Side-chain replacements in a minibinder against Enterococcus signal peptidase I

The surface this binder covered on Enterococcus signal peptidase I was a patch of strands and adjoining loops, with a mix of hydrophobic, polar and charged side chains. The binder had 82 residues, and each mutant was made from the current lead, meaning the best design up to that point. None of these proteins was made or assayed, so all structures and outcomes are computed predictions.

Target sequence: MYIWANGQLQKKKKKGPYIFICLLLCVVFTYSLHRYHFHQVTGTSMEDTLVNGNIVIVDKFSSLTRYSIIAIQRSSTDEIVKRIIGIPGDSIKVHENELTLHLGNEPHSPTEIFRLSPEAVAQMNHLTYLPENTYFVLGDNPDISEDSRTFGLVSHSRILGKVIFK

Starting binder: MSRAVREYLERVLPPEARERVVEFTVELPGGEARVYSSRVGDRVVYVVQPPGSDAAPLPPPPMESPEDALEYLLAKARRAAR

Backbone model:
């Protein structure tokens, strides 16, 4: 505090700077609450990476890359966690019930082969590349996972964000 | 490093990265997995060999997120070791 009293300058500690700092901290905290989402893992489809019951942090604003773990809104009451394997622009070929997915466009890019459900085949059998804003997702425990092999491609609009803390 | 792993690395790495391969091990429930890493420009590429099996089939493209790719490869290696 600096005020003039009785011909002397007196220092009085002013609360203005602390109020300003508190307001800044509130803005940062509110932004963080808006950006992040907590999700409890249900099921064992991501076993080996995520254990059923674990709490993870989902970043709604992270960019999505191949192998990112993401939260997906399947319906108003169904939220699942899967890993991105196929990204937009990846070459694909569906023959009968078998998908050949090329992971990238580099020479020597690896390929993966998946058996698809009839529903997934119907979505994908006419495609040669993954469309913009679509992803092929897989659980890390493929023996029990219900993922793109079963329900087909996931639209970007259904993706809540990237899992960043496990 | 086994011949199978070397041949796999030659298929998936550019020539300049093949000479800079760094090997380390990761403890998994089924044994030790071997991880081979190299830098391609500003990116890191990982190849994981599961315990007691051939090289991992899924190296990421050099421009992808290497930590996520490594995590996925290790998950696959754990399952292969079962």
């Amino acid at each position: 505090m600096y005020i003039w009293a009785n011909g002397q300058l007196q220092k009085k500690k002013k609360k203005g700077p602390y109020i300003f700092i508190c307001l800044l901290l509130c803005v940062v905290f509110t932004y963080s609450l808006h950006r992040y989402h907590f999700h409890q893992v249900t099921g064992t489809s991501m076993e080996d990476t995520l254990v059923n019951g674990n709490i993870v942090i989902v970043d709604k604003f992270s960019s999505l890359t191949r192998y990112s773990i993401i939260a997906i809104q399947r319906s108003s009451t169904d939220e699942i966690v899967k890993r991105i394997i196929g990204i937009p622009g990846d070459s694909i070929k569906v023959h009968e019930n078998e998908l050949t997915l090329h992971l990238g466009n580099e020479p020597h890019s690896p390929t993966e082969i998946f058996r698809l459900s009839p529903e997934a085949v119907a979505q994908m059998n006419h495609l040669t590349y993954l469309p913009e804003n679509t992803y092929f997702v897989l659980g890390d425990n493929p023996d029990i996972s219900e993922d793109s092999r079963t329900f087909g491609l996931v639209s970007h609009s259904r993706i809540l964000g990237k899992v960043i803390f496990k | 490093m086994s011949r199978a792993v070397r041949e796999y690395l030659e298929r998936v790495l550019p020539p300049e990265a093949r000479e800079r391969v760094v090997e380390f091990t990761v403890e998994l429930p089924g044994g030790e997995a071997r991880v081979y890493s190299s830098r391609v420009g500003d990116r890191v590429v990982y190849v994981v060999q599961p315990p007691g099996s051939d090289a991992a089939p899924l190296p990421p493209p050099p421009m992808e997120s290497p930590e996520d790719a490594l995590e996925y490869l290790l998950a696959k290696a754990r399952r292969a070791a079962r």

The first mutant had asparagine in place of Asp68, in the binder's third helix. The starting design had no reliably modelled position on the target, so none of its residues had assignable contacts. The two were about level by the score, and the start remained the lead. Removing the charge left the placement just as uncertain.

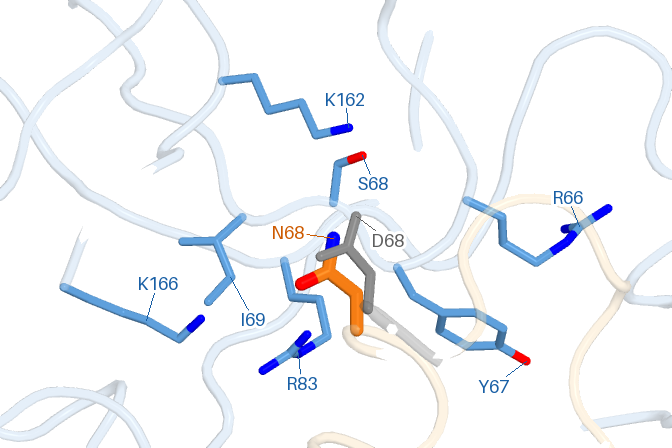
Asparagine (orange) in place of binder Asp68 (gray), with target residues including Tyr67, Arg83 and Lys162 in blue. In every panel, a dashed line is a polar contact in that particular model; the description keeps to bonds found in a majority of the models.

Next came glutamate in place of Arg11, in the first helix, together with tryptophan in place of Arg78, in the third. The pair was expected to hurt and was dropped. No dependable complex emerged, and neither replacement could be blamed individually.

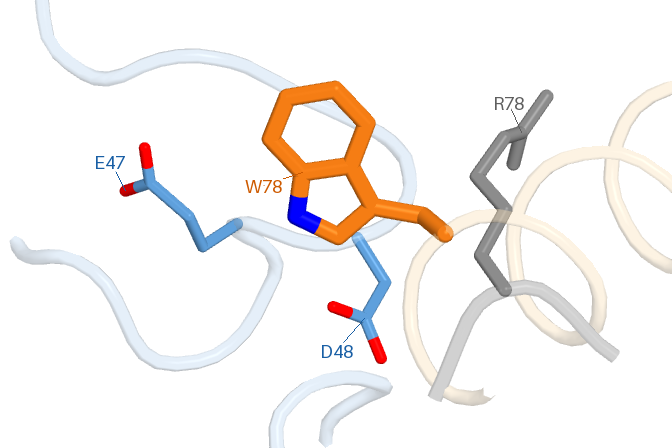
Tryptophan in place of binder Arg78, with target Glu47 and Asp48.

Methionine in place of Tyr72, in the third helix, was predicted to weaken binding, so tyrosine stayed. The aromatic ring may have mattered, but there was still no trustworthy interface to check that against.

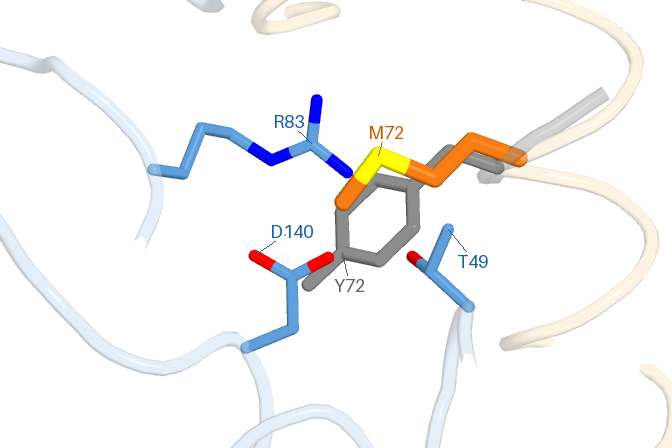
Methionine in place of binder Tyr72, with target Thr49, Arg83 and Asp140 and the old binder overlaid on the new pose.

Farther along that helix, asparagine in place of Arg79 traded a long, positive side chain for a short, neutral one. It was inferior by the score and was discarded. Its docking was unresolved too, leaving no contacts to explain the result.

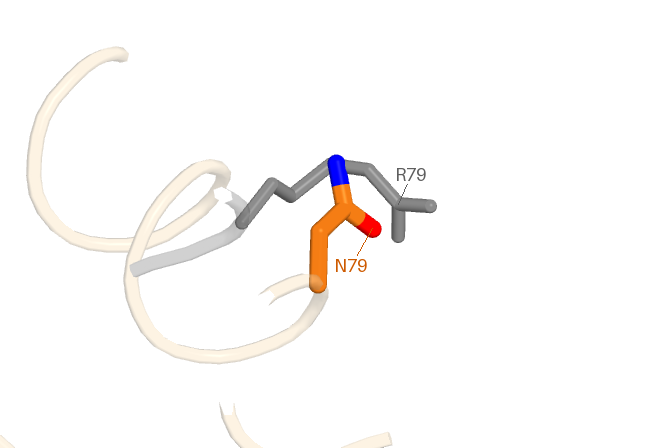
Asparagine in place of binder Arg79, with the old binder overlaid on the new pose.

Aspartate in place of Glu64 shortened an acidic side chain in the loop before the third helix. This mutant was more likely to bind, by the model, and became the current lead. The binder now had a defined position, with Asp64 forming a salt bridge to target Arg66. Plausibly the shorter, less flexible side chain held its charge where the arginine could meet it.

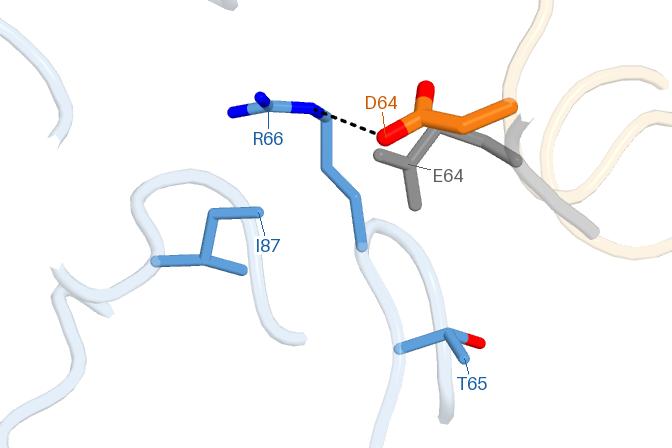
Aspartate in place of binder Glu64, with target Thr65, Arg66 and Ile87.

Threonine in place of Ser38 altered a second-strand residue that had no consistent contact with the target. It was expected to hurt and was not kept. The binder lost its defined position, perhaps because the added methyl group disturbed its own packing.

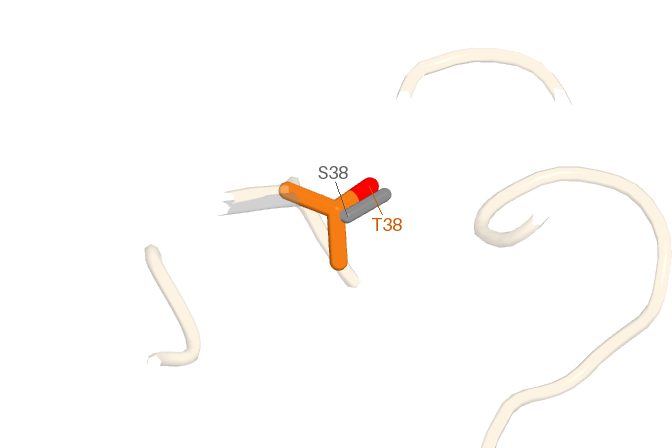
Threonine in place of binder Ser38.

Back in the loop, alanine went in place of Pro60, which had only grazed target Pro110. The mutant was far superior by the score and took over as lead. Ala60 itself just brushed target Tyr67 and Pro110, but the contacts around it shifted. Binder Tyr8 and Pro59 settled against target Pro110, and binder Pro61 against target Leu103, while binder Pro62 left target Arg66, Tyr67 and Leu103. Proline restricts the backbone, so interrupting a run of four probably let the loop fit this surface better.

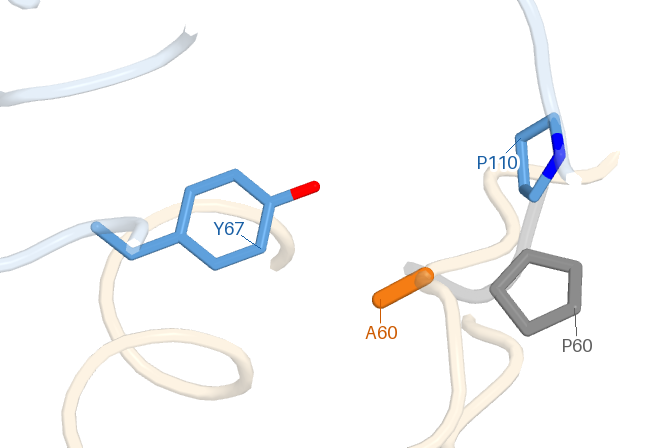
Alanine in place of binder Pro60, with target Tyr67 and Pro110.

The same loop then received alanine in place of both Met63, which had rested against target Arg66 and Tyr67, and Ser65, which had no regular partner. Together they were predicted to strengthen binding, and both were carried forward. Ala63 made no lasting contact, and Ala65 lightly touched target Thr65. Binder Ala60 now packed against target Tyr67 and binder Pro61 against target Arg66, although binder Arg79 lost a salt bridge to target Asp143. Removing the methionine may have made room for its neighbours, but the two replacements were never separated.

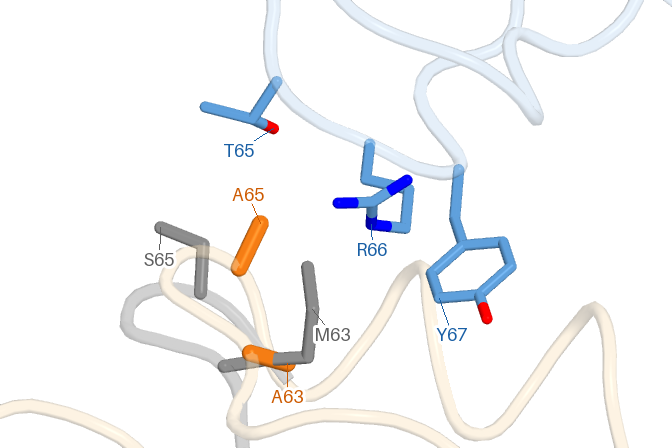
Alanine in place of binder Met63 and Ser65, with target Thr65, Arg66 and Tyr67.

Another mutant combined threonine in place of Ser38 with asparagine in place of Gly52, a loop residue. Neither original had engaged the target. By the model it was less likely to bind, and the lead stood. Neither new side chain engaged the target either, but binder Tyr8 lost target Pro110 while binder Asp64 gained target Thr65, suggesting an indirect effect.

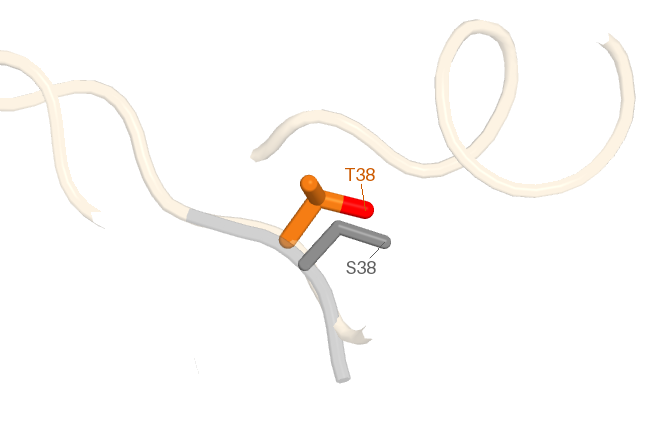
Threonine in place of binder Ser38, in the double mutant.

Isoleucine in place of Leu28, a first-strand residue outside the interface, made little difference to predicted binding and was not adopted. Ile28 also stayed out of contact. The salt bridge from binder Arg79 to target Asp143 returned, with no evident benefit.

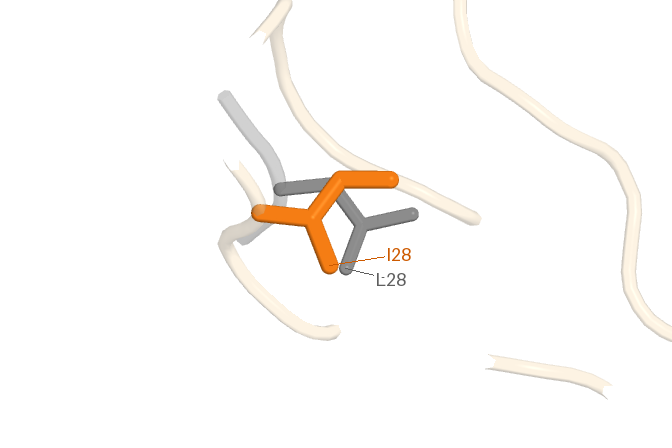
Isoleucine in place of binder Leu28.

Threonine in place of Ser38, still a noncontacting residue, was then tried alone on the current lead. It proved inferior by the score and was set aside. Thr38 found no partner, and binder Tyr8 and Pro59 both came away from target Pro110. A new salt bridge from binder Arg43 to target Glu106, and packing of binder Asp64 against target Thr65, apparently did not compensate. Threonine usually suits strands, but here its branching may have shifted the fold that supported the interface.

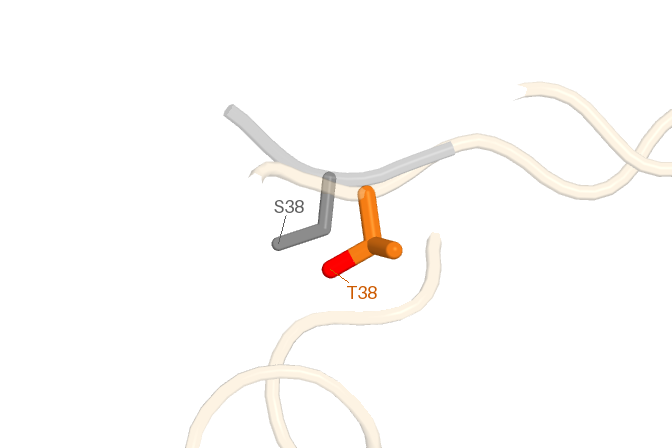
Threonine in place of binder Ser38, as a single replacement.

The next mutant had threonine in place of Ala60 and glutamate in place of Asp68. Both originals had lain against target Tyr67, and Asp68 had also formed a salt bridge with target Lys162. The combination was predicted to weaken binding and was rejected. Those contacts survived, Glu68 added a backbone hydrogen bond with target Arg83, and binder Tyr72 gained packing and a hydrogen bond with target Glu112. However, binder Pro61 lost target Arg66 and Tyr67, and binder Glu71 lost target Thr49. The lost packing may have outweighed the gains, though this mutant could not show which replacement was responsible.

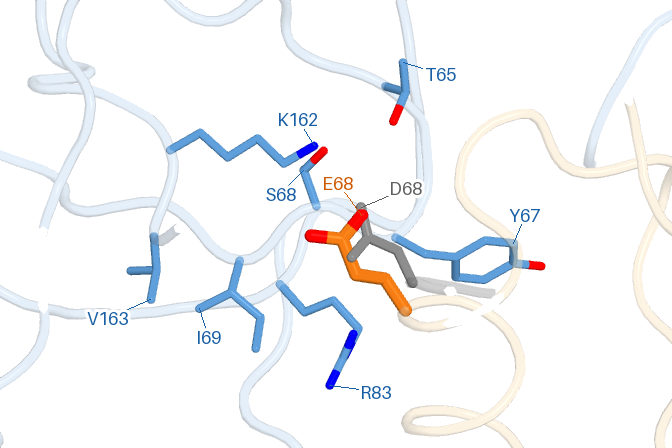
Glutamate in place of binder Asp68, with target residues including Tyr67, Arg83 and Lys162.

Asparagine in place of Tyr72 removed a ring that had nestled against target Tyr67, Arg83 and Ile85. This mutant was far less likely to bind, by the model, and the lead was unchanged. The binder could no longer be placed reliably. A small polar amide presumably could not cover that broad patch, and the earlier methionine result also fitted a preference for a ring.

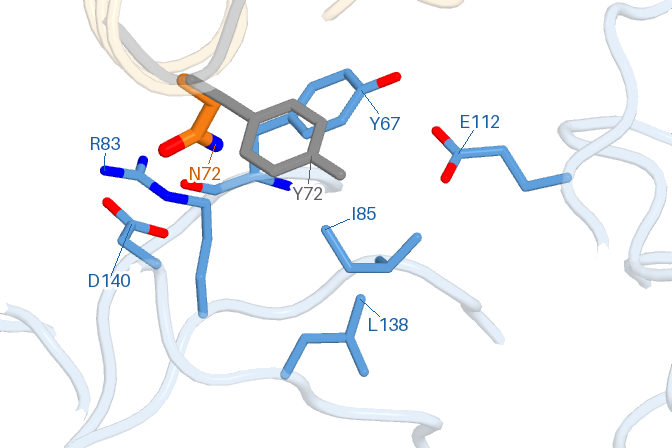
Asparagine in place of binder Tyr72, overlaid on the lead's pose, with target residues including Tyr67, Arg83 and Ile85.

Asparagine in place of Gly52 was then paired with serine in place of Ala81, at the end of the third helix. Neither original had a persistent target contact. The pair was expected neither to help nor to hurt, and was left behind. Both positions stayed free, while binder Arg79 gained packing against target Asp48.

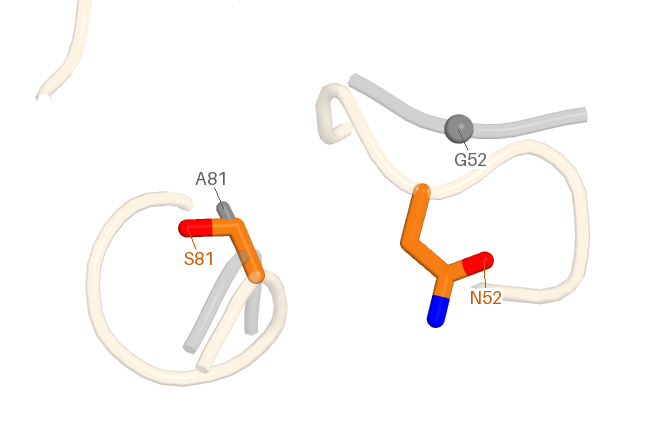
Asparagine in place of binder Gly52 and serine in place of binder Ala81.

Glutamate in place of Asp68 was also tried alone, lengthening the side chain that met target Tyr67 and Lys162. It was expected to hurt, so aspartate stayed. Glu68 kept both contacts and again made the backbone hydrogen bond with target Arg83, while binder Tyr72 hydrogen-bonded to target Glu112. These contacts did not explain the decline, though the longer side chain may have fitted less comfortably.

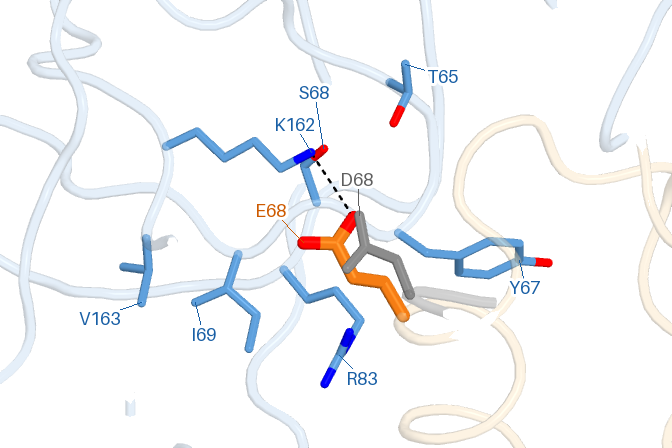
Glutamate alone in place of binder Asp68, with target residues including Tyr67, Arg83 and Lys162.

The best design overall carried aspartate in place of Glu64 and alanine in place of Pro60, Met63 and Ser65. It was far superior to the start by the score, with a confidently predicted interface.

Final binder: MSRAVREYLERVLPPEARERVVEFTVELPGGEARVYSSRVGDRVVYVVQPPGSDAAPLPAPPADAPEDALEYLLAKARRAAR

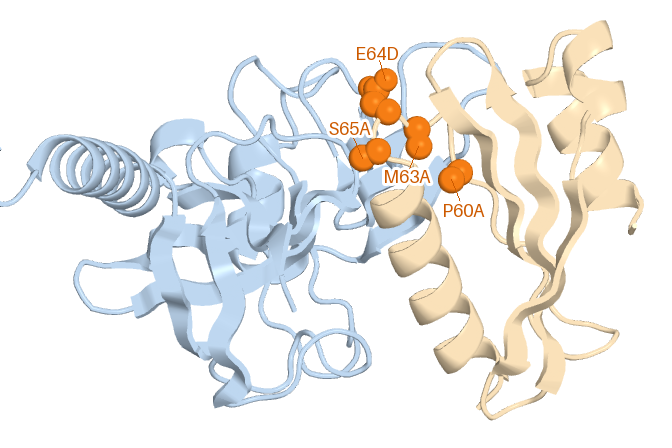
The final complex, with the target pale blue, the binder pale orange and side chains that differ from the start as orange spheres.

The predictions favored a binder that packed around target Tyr67. From the third helix, that meant an aromatic Tyr72, which also covered target Arg83 and Ile85, and a short acidic Asp68 paired with target Lys162. In the loop, they favored aspartate at 64 and small side chains at 60 and, jointly, 63 and 65, with Pro61 lying against target Arg66, Tyr67, Leu103 and Pro110. Binder Tyr8 and Pro59 also covered target Pro110, and binder Arg11 and Val12 met target His108.

Complementary charges completed the modelled interface: binder Glu71 with target Arg83 and Lys166, binder Lys76 with target Glu112, and binder Arg79 and Arg82 with target Asp48, although most of these were never varied. In the binder, the predictions argued against proline at 60, threonine at 38, glutamate at 64 or 68, asparagine at 79, and losing the ring at 72.